# Nanobody variants against a flowering-plant dynein light chain

An isoleucine on a helix of the target, a dynein light chain from Mesangiospermae, lay at the centre of the starting interface, where side chains from all three of the nanobody's complementarity-determining regions (CDRs) met it. All structures and binding outcomes were computed, and none was tested experimentally.

Target sequence: MLEGKALIDDTDMPLKMQIQAMASASQALDLYDVLDCKSIAAHIKKDFDTRYGNGWQCVVGSNFGCFFTHTKGSFIYFTLETLNFLIFKGASSPPSSP

Starting nanobody: EVQLLESGGGEVQPGGSLRLSCAASGSSIGGALMSWYRQAPGKQREWVSTILGKNVTMYAESVKGRFTISRDNAKNTLYLQMSSLRAEDTAVYYCARLELLTYPGEPDTYYWGQGTLVTVKP

Folding the sequences together gives this model.
């Protein structure tokens, strides 16, 4: 179980985007110390902003709770190594009208 | 030039096991994003598993817990260990390398093997 498996807990991203999230996280772990969660999160956010447009958020840590609103197709929560990763694009929720 | 050659396919009974190999040449697979895909008769090619970085692994839900992706960097070979095989696992299995580090607006580049057939007899 401790062989670096990525475990996707929940997502609504298309498969290619899920793979990019894992690749971005893996790249960040190659560049930064596993304890430097801020740098890891910043790397992933910048990568997603560059690839998919501004507005992405990233949370990285070993233990956190979160509750948030996201746009469709823009959410993933996964575990990689000992860290949990949350990547999402926050919803701009205009007043709904039919 | 990257070339991928799959092997290890064959016939197996339900519940059986099989190990697929993908020998790579032209570039190292260490640190690369390497994947297995499969295509069953009459269906679209579907993703099975990916390994990247320092052995970060991802699996399609349909194979999670039954399949294990791995690689041997010294042999430049990617593996897929399949166990608890079912009839729905029957497919041609493809090894793939995806280069995802392209800058926005550039198409992703895939390198594909020729495939190896896995048949799980009912």
């Amino acid at each position: 179980m401790l062989e670096g498996k990525a475990l996707i807990d929940d997502t609504d991203m298309p498969l290619k985007m899920q793979i990019q999230a894992m690749a971005s996280a893996s790249q960040a772990l190659d560049l930064y110390d596993v304890l430097d969660c801020k740098s890891i999160a910043a790397h992933i956010k910048k990568d997603f902003d560059t690839r998919y447009g501004n507005g992405w958020q990233c949370v990285v840590g070993s233990n956190f709770g979160c509750f948030f609103t996201h746009t469709k197709g823009s959410f993933i929560y996964f575990t990689l190594e000992t860290l949990n990763f949350l990547i999402f694009k926050g919803a701009s929720s205009p007043p709904s009208s039919p | 030039e990257v070339q991928l050659l799959e092997s290890g396919g064959g016939e197996v009974q339900p519940g059986g096991s099989l190990r697929l190999s993908c020998a790579a040449s032209g570039s190292s697979i260490g640190g690369a994003l390497m994947s297995w895909y499969r295509q069953a008769p009459g269906k679209q090619r579907e993703w099975v598993s990916t390994i990247l970085g320092k052995n970060v692994t991802m699996y399609a839900e349909s194979v999670k817990g039954r399949f294990t992706i791995s690689r041997d960097n010294a042999k430049n070979t990617l593996y897929l260990q399949m166990s608890s095989l079912r009839a729905e696992d029957t497919a041609v299995y493809y090894c793939a390398r995806l280069e995802l580090l392209t800058y926005p607006g550039e198409p992703d580049t895939y390198y594909w093997g020729q495939g190896t057939l896995v048949t799980v007899k009912p």

Residues were numbered sequentially along each chain, without an antibody numbering scheme. Each design was compared with its parent, the best design up to that point.

## Proline in place of Leu101

Proline in place of Leu101 tied with the parent in predicted binding and was not kept. The CDR3 leucine had grazed target Arg51, whereas proline made a backbone hydrogen bond to it, and binder Lys54 reached target Met1. Neither contact brought an evident benefit.

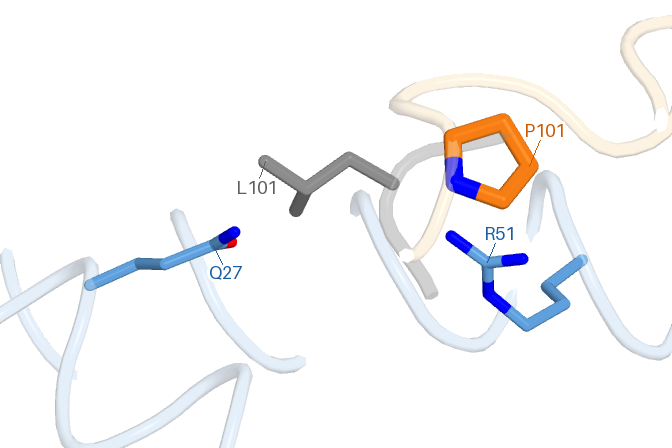
Proline in place of Leu101 near target Gln27 and Arg51, with the old side chain gray, the new one orange and target residues blue. Dashes in these pictures mark polar contacts in a single prediction; the discussion ignores those that don't recur across predictions.

## Leucine in place of Val56

With leucine in place of Val56, the predicted hold on the target was looser than the parent's. The CDR2 valine had rested against target Leu80, and the variant could not be placed reliably, perhaps because the longer side chain fitted poorly.

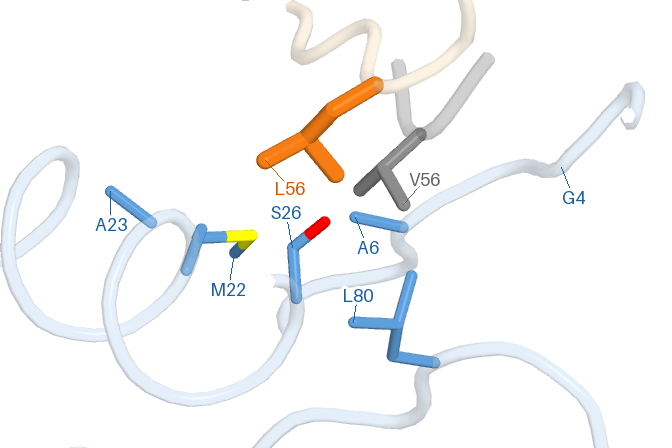
Leucine in place of Val56, near target Gly4, Met22 and Leu80.

## Phenylalanine in place of Met58

For phenylalanine in place of Met58, the computed verdict was unfavorable. The CDR2 methionine had lain across target Gln18, Ile19 and Met22, and no dependable complex emerged without it. A rigid ring may have followed this helical surface less well than a flexible chain.

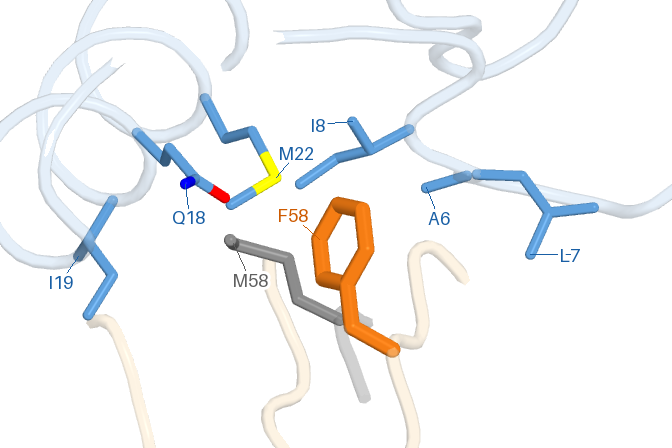
Phenylalanine in place of Met58, near target Gln18, Ile19 and Met22.

## Serine in place of Asn55

The design with serine in place of Asn55 was predicted to bind less strongly than the parent. Its placement was uncertain, and the CDR2 asparagine had only brushed target Glu3, Gly4 and Lys5, so the contacts did not explain the loss.

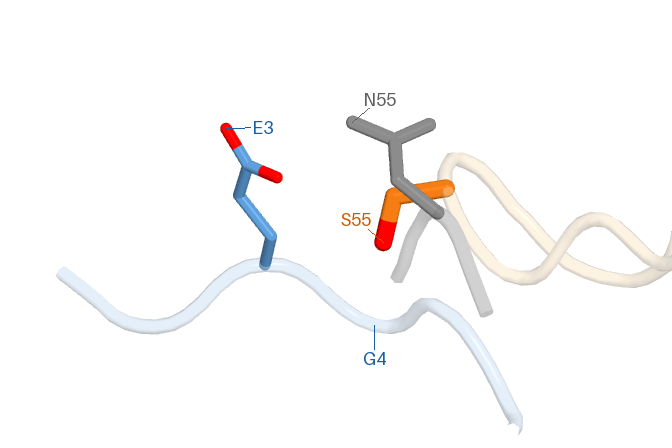
Serine in place of Asn55, near target Glu3 and Gly4.

## Isoleucine in place of Leu33

Isoleucine in place of Leu33 raised predicted affinity, and this design became the parent. The CDR1 contact shifted from target Ile19 to Ala23, one helical turn along, while binder Lys54 gained packing against target Leu29 and a salt bridge with Asp30. Branching nearer the backbone may have seated the nanobody better along the helix.

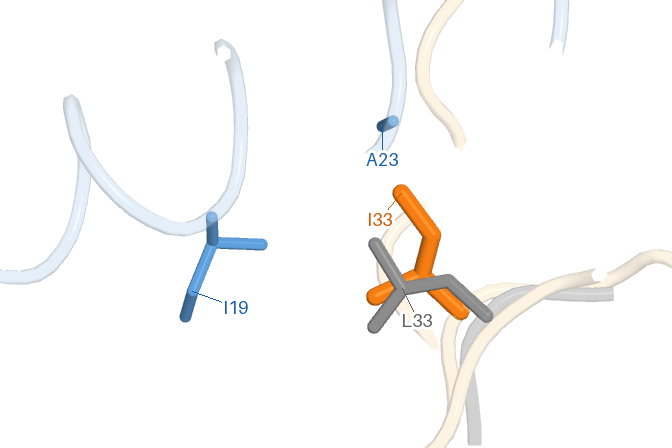
Isoleucine in place of Leu33, near target Ile19 and Ala23.

## Glycine in place of Leu100

Glycine in place of Leu100 came out level with the parent in predicted binding and was not retained. CDR3 lost the leucine's contact with target Gln20, while binder Pro104 settled against target Arg51. The leucine side chain therefore appeared dispensable.

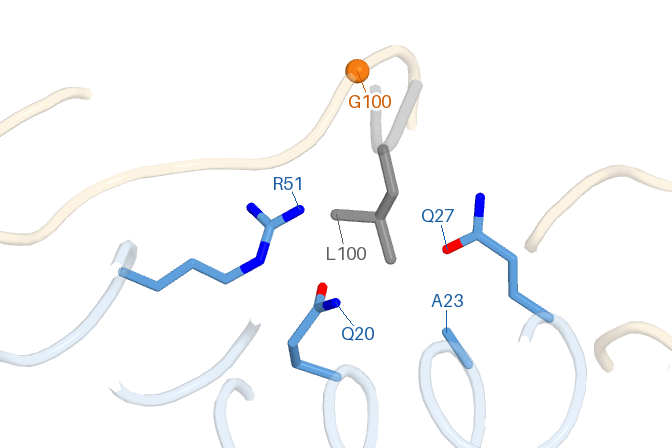
Glycine in place of Leu100, near target Gln20 and Arg51.

## Tyrosine in place of Leu52 and isoleucine in place of Leu100

With tyrosine in place of Leu52 and isoleucine in place of Leu100, the modelled hold was far looser than the parent's. The leucines had touched target Met22 and Gln20, respectively, and the variant found no reliable position. Crowding of the helix by tyrosine was plausible, although neither edit was tested alone.

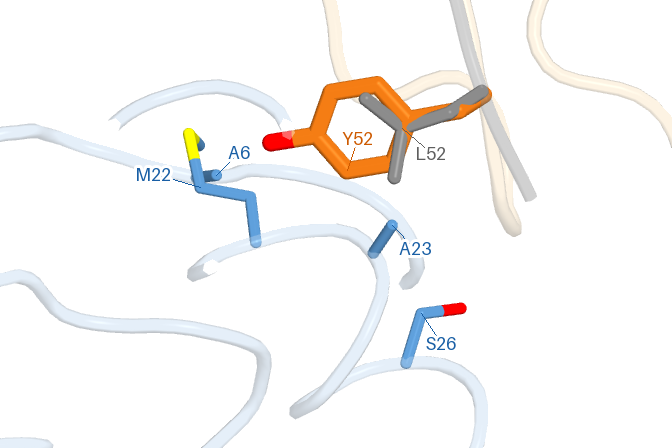
Tyrosine in place of Leu52, superimposed on the parent's pose, near target Met22, Ala23 and Ser26.

## Tyrosine in place of Leu52 and isoleucine in place of Leu101

For tyrosine in place of Leu52 with isoleucine in place of Leu101, the prediction was strongly unfavorable. In the parent, Leu52 had met target Met22 and the Leu101 backbone had hydrogen-bonded to target Arg51. The new complex was again unresolved, which cast suspicion on the shared CDR2 tyrosine without isolating it.

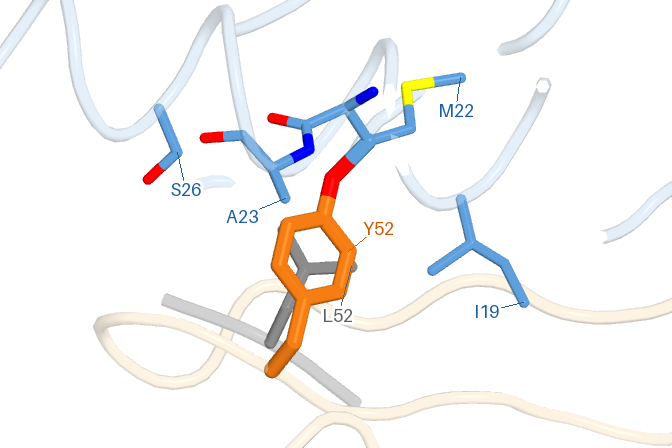
Tyrosine in place of Leu52, near target Ile19, Met22 and Ala23.

## Arginine in place of Lys54

The design with arginine in place of Lys54 was predicted to bind far more strongly and became the parent. The CDR2 lysine had already formed salt bridges with target Asp30 and Glu81, and had packed against Leu29 and Glu81. Arginine kept both bridges and lay against target Ser26, Leu29 and Asp30, while the backbone of binder Leu100 gained a hydrogen bond to target Arg51. Since the charge was unchanged, the gain probably reflected arginine's longer reach and broad, flat guanidinium group.

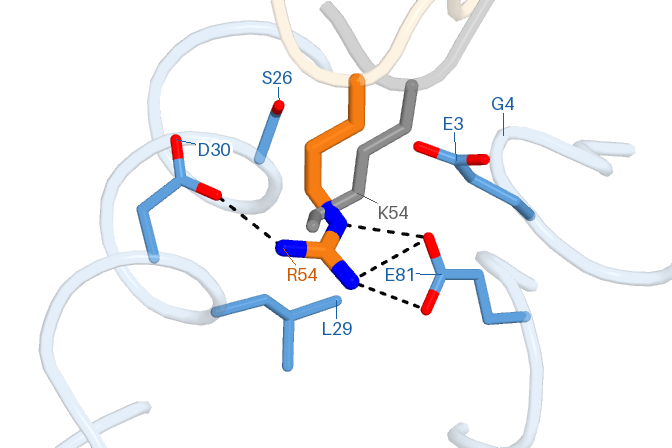
Arginine in place of Lys54, near target Ser26, Leu29, Asp30 and Glu81.

## Lysine in place of Leu52 and arginine in place of Thr102

Lysine in place of Leu52 with arginine in place of Thr102 left a large predicted advantage to the parent. Leu52 had packed against target Met22, whereas Thr102 had only skimmed target Thr50 and Arg51. The variant's placement was unreliable, possibly because a charge had entered a hydrophobic contact, but the two edits could not be separated.

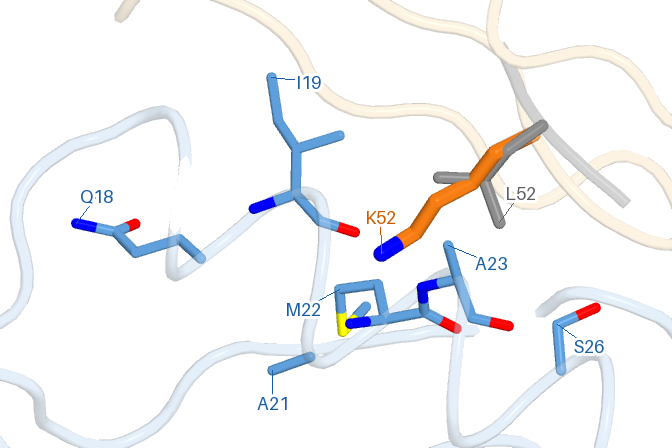
Lysine in place of Leu52, superimposed on the parent's pose, near target Ile19, Met22 and Ala23.

## Leucine in place of Val56, alongside Arg54

On this parent, leucine in place of Val56 made the predicted hold far looser. Leucine kept valine's contact with target Gly4 and added Leu80, and binder Pro104 reached target Thr50. The extra contacts did not explain the loss, although its direction agreed with the earlier leucine design.

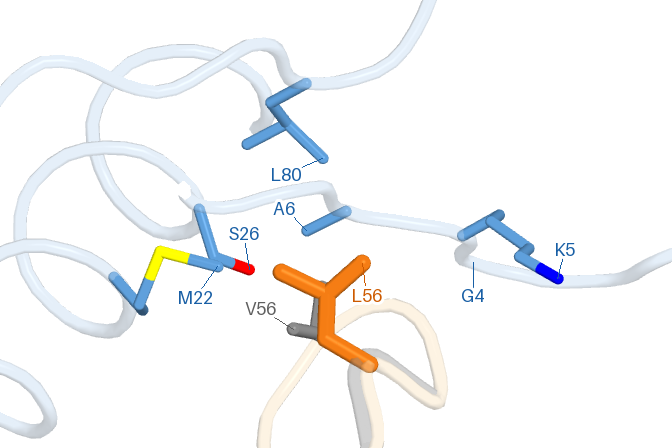
Leucine in place of Val56, near target Gly4, Ser26 and Leu80.

## Aspartate in place of Leu100

For aspartate in place of Leu100, the computed verdict was neutral, and the parent stood. A salt bridge with target Arg51 replaced a backbone hydrogen bond to that residue and packing against Gln20. Binder Tyr103 and Asp108 also gained contacts with target Thr50 and Lys16, respectively. Gains and losses apparently balanced.

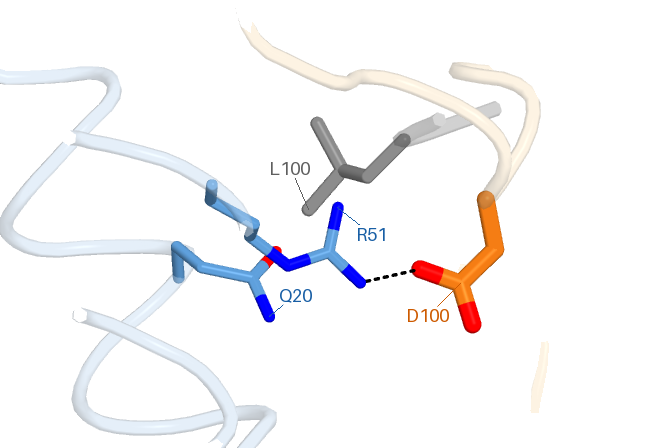
Aspartate in place of Leu100, near target Gln20 and Arg51.

## Serine in place of Tyr103

The design with serine in place of Tyr103 was predicted to bind about as strongly as the parent and was set aside. The CDR3 tyrosine had made no consistent contact, so little was likely at stake, and serine scarcely reached target Thr50. Binder Leu98 and Asp108 met target Lys16, while binder Leu100 lost its hydrogen bond to target Arg51.

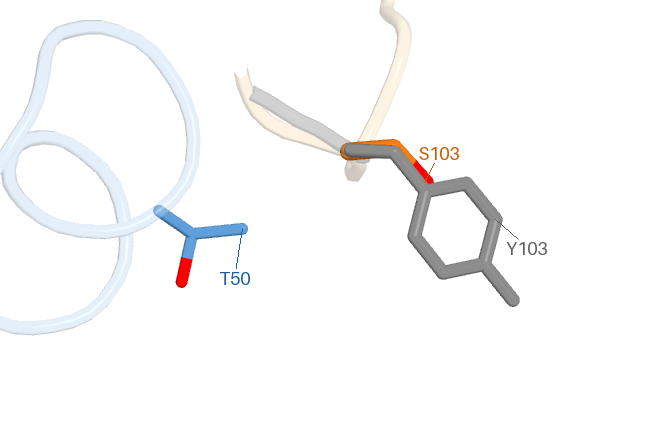
Serine in place of Tyr103, near target Thr50.

## Tryptophan in place of Thr50

Tryptophan in place of the binder's Thr50 sharply lowered predicted affinity. The CDR2 threonine had sat against target Ile19. Tryptophan touched both Ile19 and Leu15, and binder Asp108 met target Lys16, but the bulky indole may have disturbed the fit at the centre of the interface.

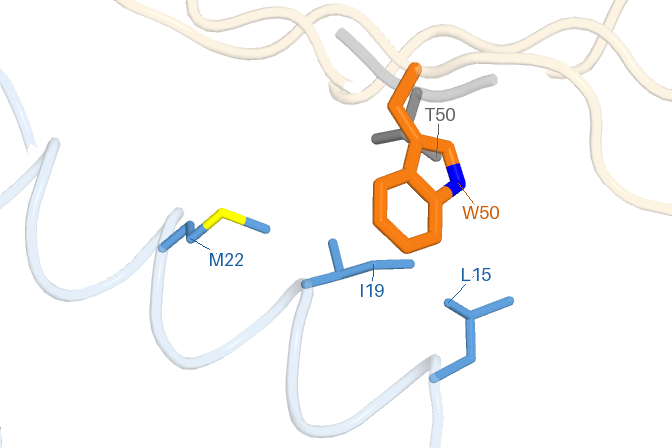
Tryptophan in place of binder Thr50, near target Leu15, Ile19 and Met22.

## Aspartates in place of Leu100 and Tyr110

Aspartates in place of Leu100 and Tyr110 gave the variant the predicted advantage, and both were carried forward. In CDR3, Asp110 formed a salt bridge with target Lys16, against which tyrosine had merely packed. Asp100 gave up leucine's contacts with target Gln20 and Arg51 and only grazed Lys16. Binder Leu101 gained packing against target Lys16 and Gln20 and a backbone hydrogen bond to Tyr52. Because Asp100 alone had been neutral, the benefit probably came from charge pairing by Asp110, alone or in concert with Asp100.

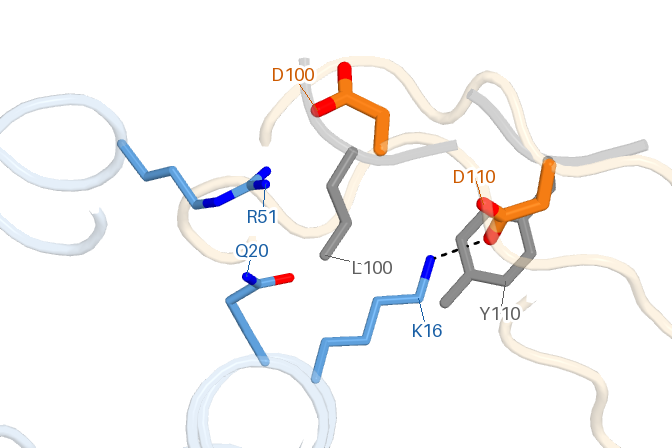
Aspartates in place of Leu100 and Tyr110, near target Lys16, Gln20 and Arg51.

## Lysine in place of Arg54 and proline in place of Leu101

With lysine in place of Arg54 and proline in place of Leu101, the modelled hold was far looser than the parent's. Lysine retained target Asp30 but lost Ser26, Leu29 and Glu81, and proline preserved none of leucine's contacts. Binder Gly53, Val56 and Tyr103 lost contacts with target Ser26, Gly4 and Tyr52, respectively, although binder Tyr37 reached target Leu15. Earlier single edits pointed toward the lysine, but Leu101 had since become more engaged, so both could have contributed.

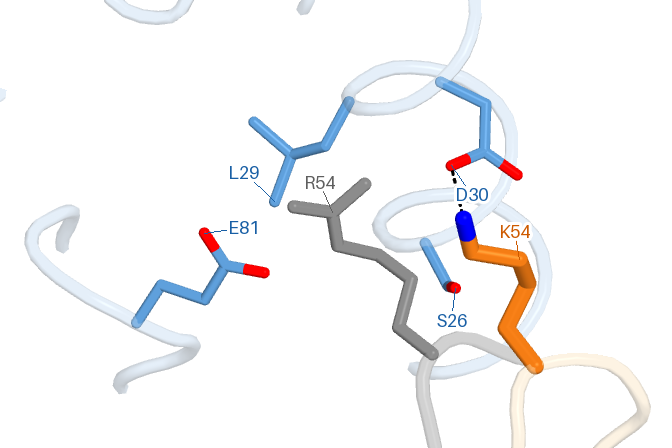
Lysine in place of Arg54, near target Ser26, Leu29, Asp30 and Glu81.

## Asparagine in place of Val56

For asparagine in place of Val56, the prediction was strongly unfavorable. Asparagine kept target Gly4, added Leu80 and hydrogen-bonded to Ser26 and Glu81. However, binder Gly53 lost its backbone bond to target Ser26, and binder Ile33 and Thr50 both lost target Ile19. Satisfying the polar amide may have drawn the nanobody away from its central packing.

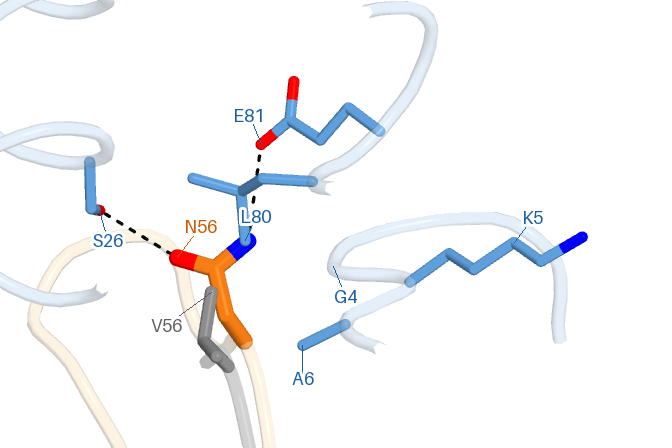
Asparagine in place of Val56, near target Gly4, Ser26, Leu80 and Glu81.

## The preferred design and the target's requirements

The best design combined Ile33, Arg54, Asp100 and Asp110. It ranked far above the start in predicted binding, with a confidently modelled interface.

Final nanobody: EVQLLESGGGEVQPGGSLRLSCAASGSSIGGAIMSWYRQAPGKQREWVSTILGRNVTMYAESVKGRFTISRDNAKNTLYLQMSSLRAEDTAVYYCARLEDLTYPGEPDTDYWGQGTLVTVKP

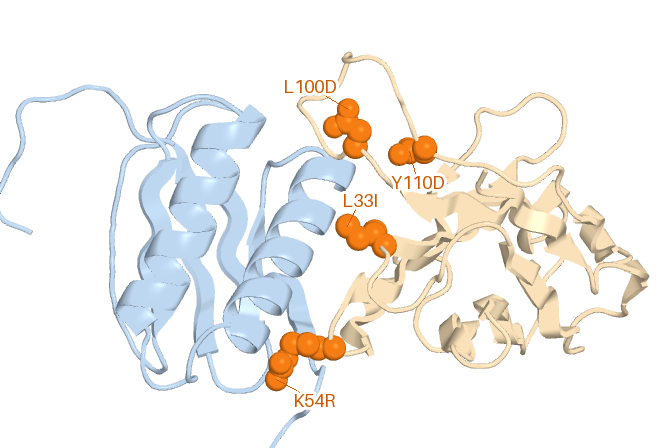
The final complex, with the target pale blue, the binder pale orange and side chains that differ from the start as orange spheres.

The predictions favored moderately sized, mostly hydrophobic side chains over target Ile19, Met22 and Ala23, supplied by binder Ile33, Thr50, Leu52 and Met58, with framework Trp47 covering target Leu15. Complementary charges flanked this core: binder Arg54 paired with target Asp30 and Glu81, and binder Asp108 and Asp110 with target Lys16. Binder Leu101 added packing and a backbone hydrogen bond, whereas position 100 tolerated glycine or aspartate.

The predictions disfavored aromatic replacements at binder positions 50 and 58, serine at 55, and leucine or asparagine at 56, where compact valine fared best. Tyrosine and lysine at 52 were also suspect, although seen only in paired edits. Additional contacts did not in themselves improve predicted binding, which appeared to depend on a close fit along the helix with matched charges on either side.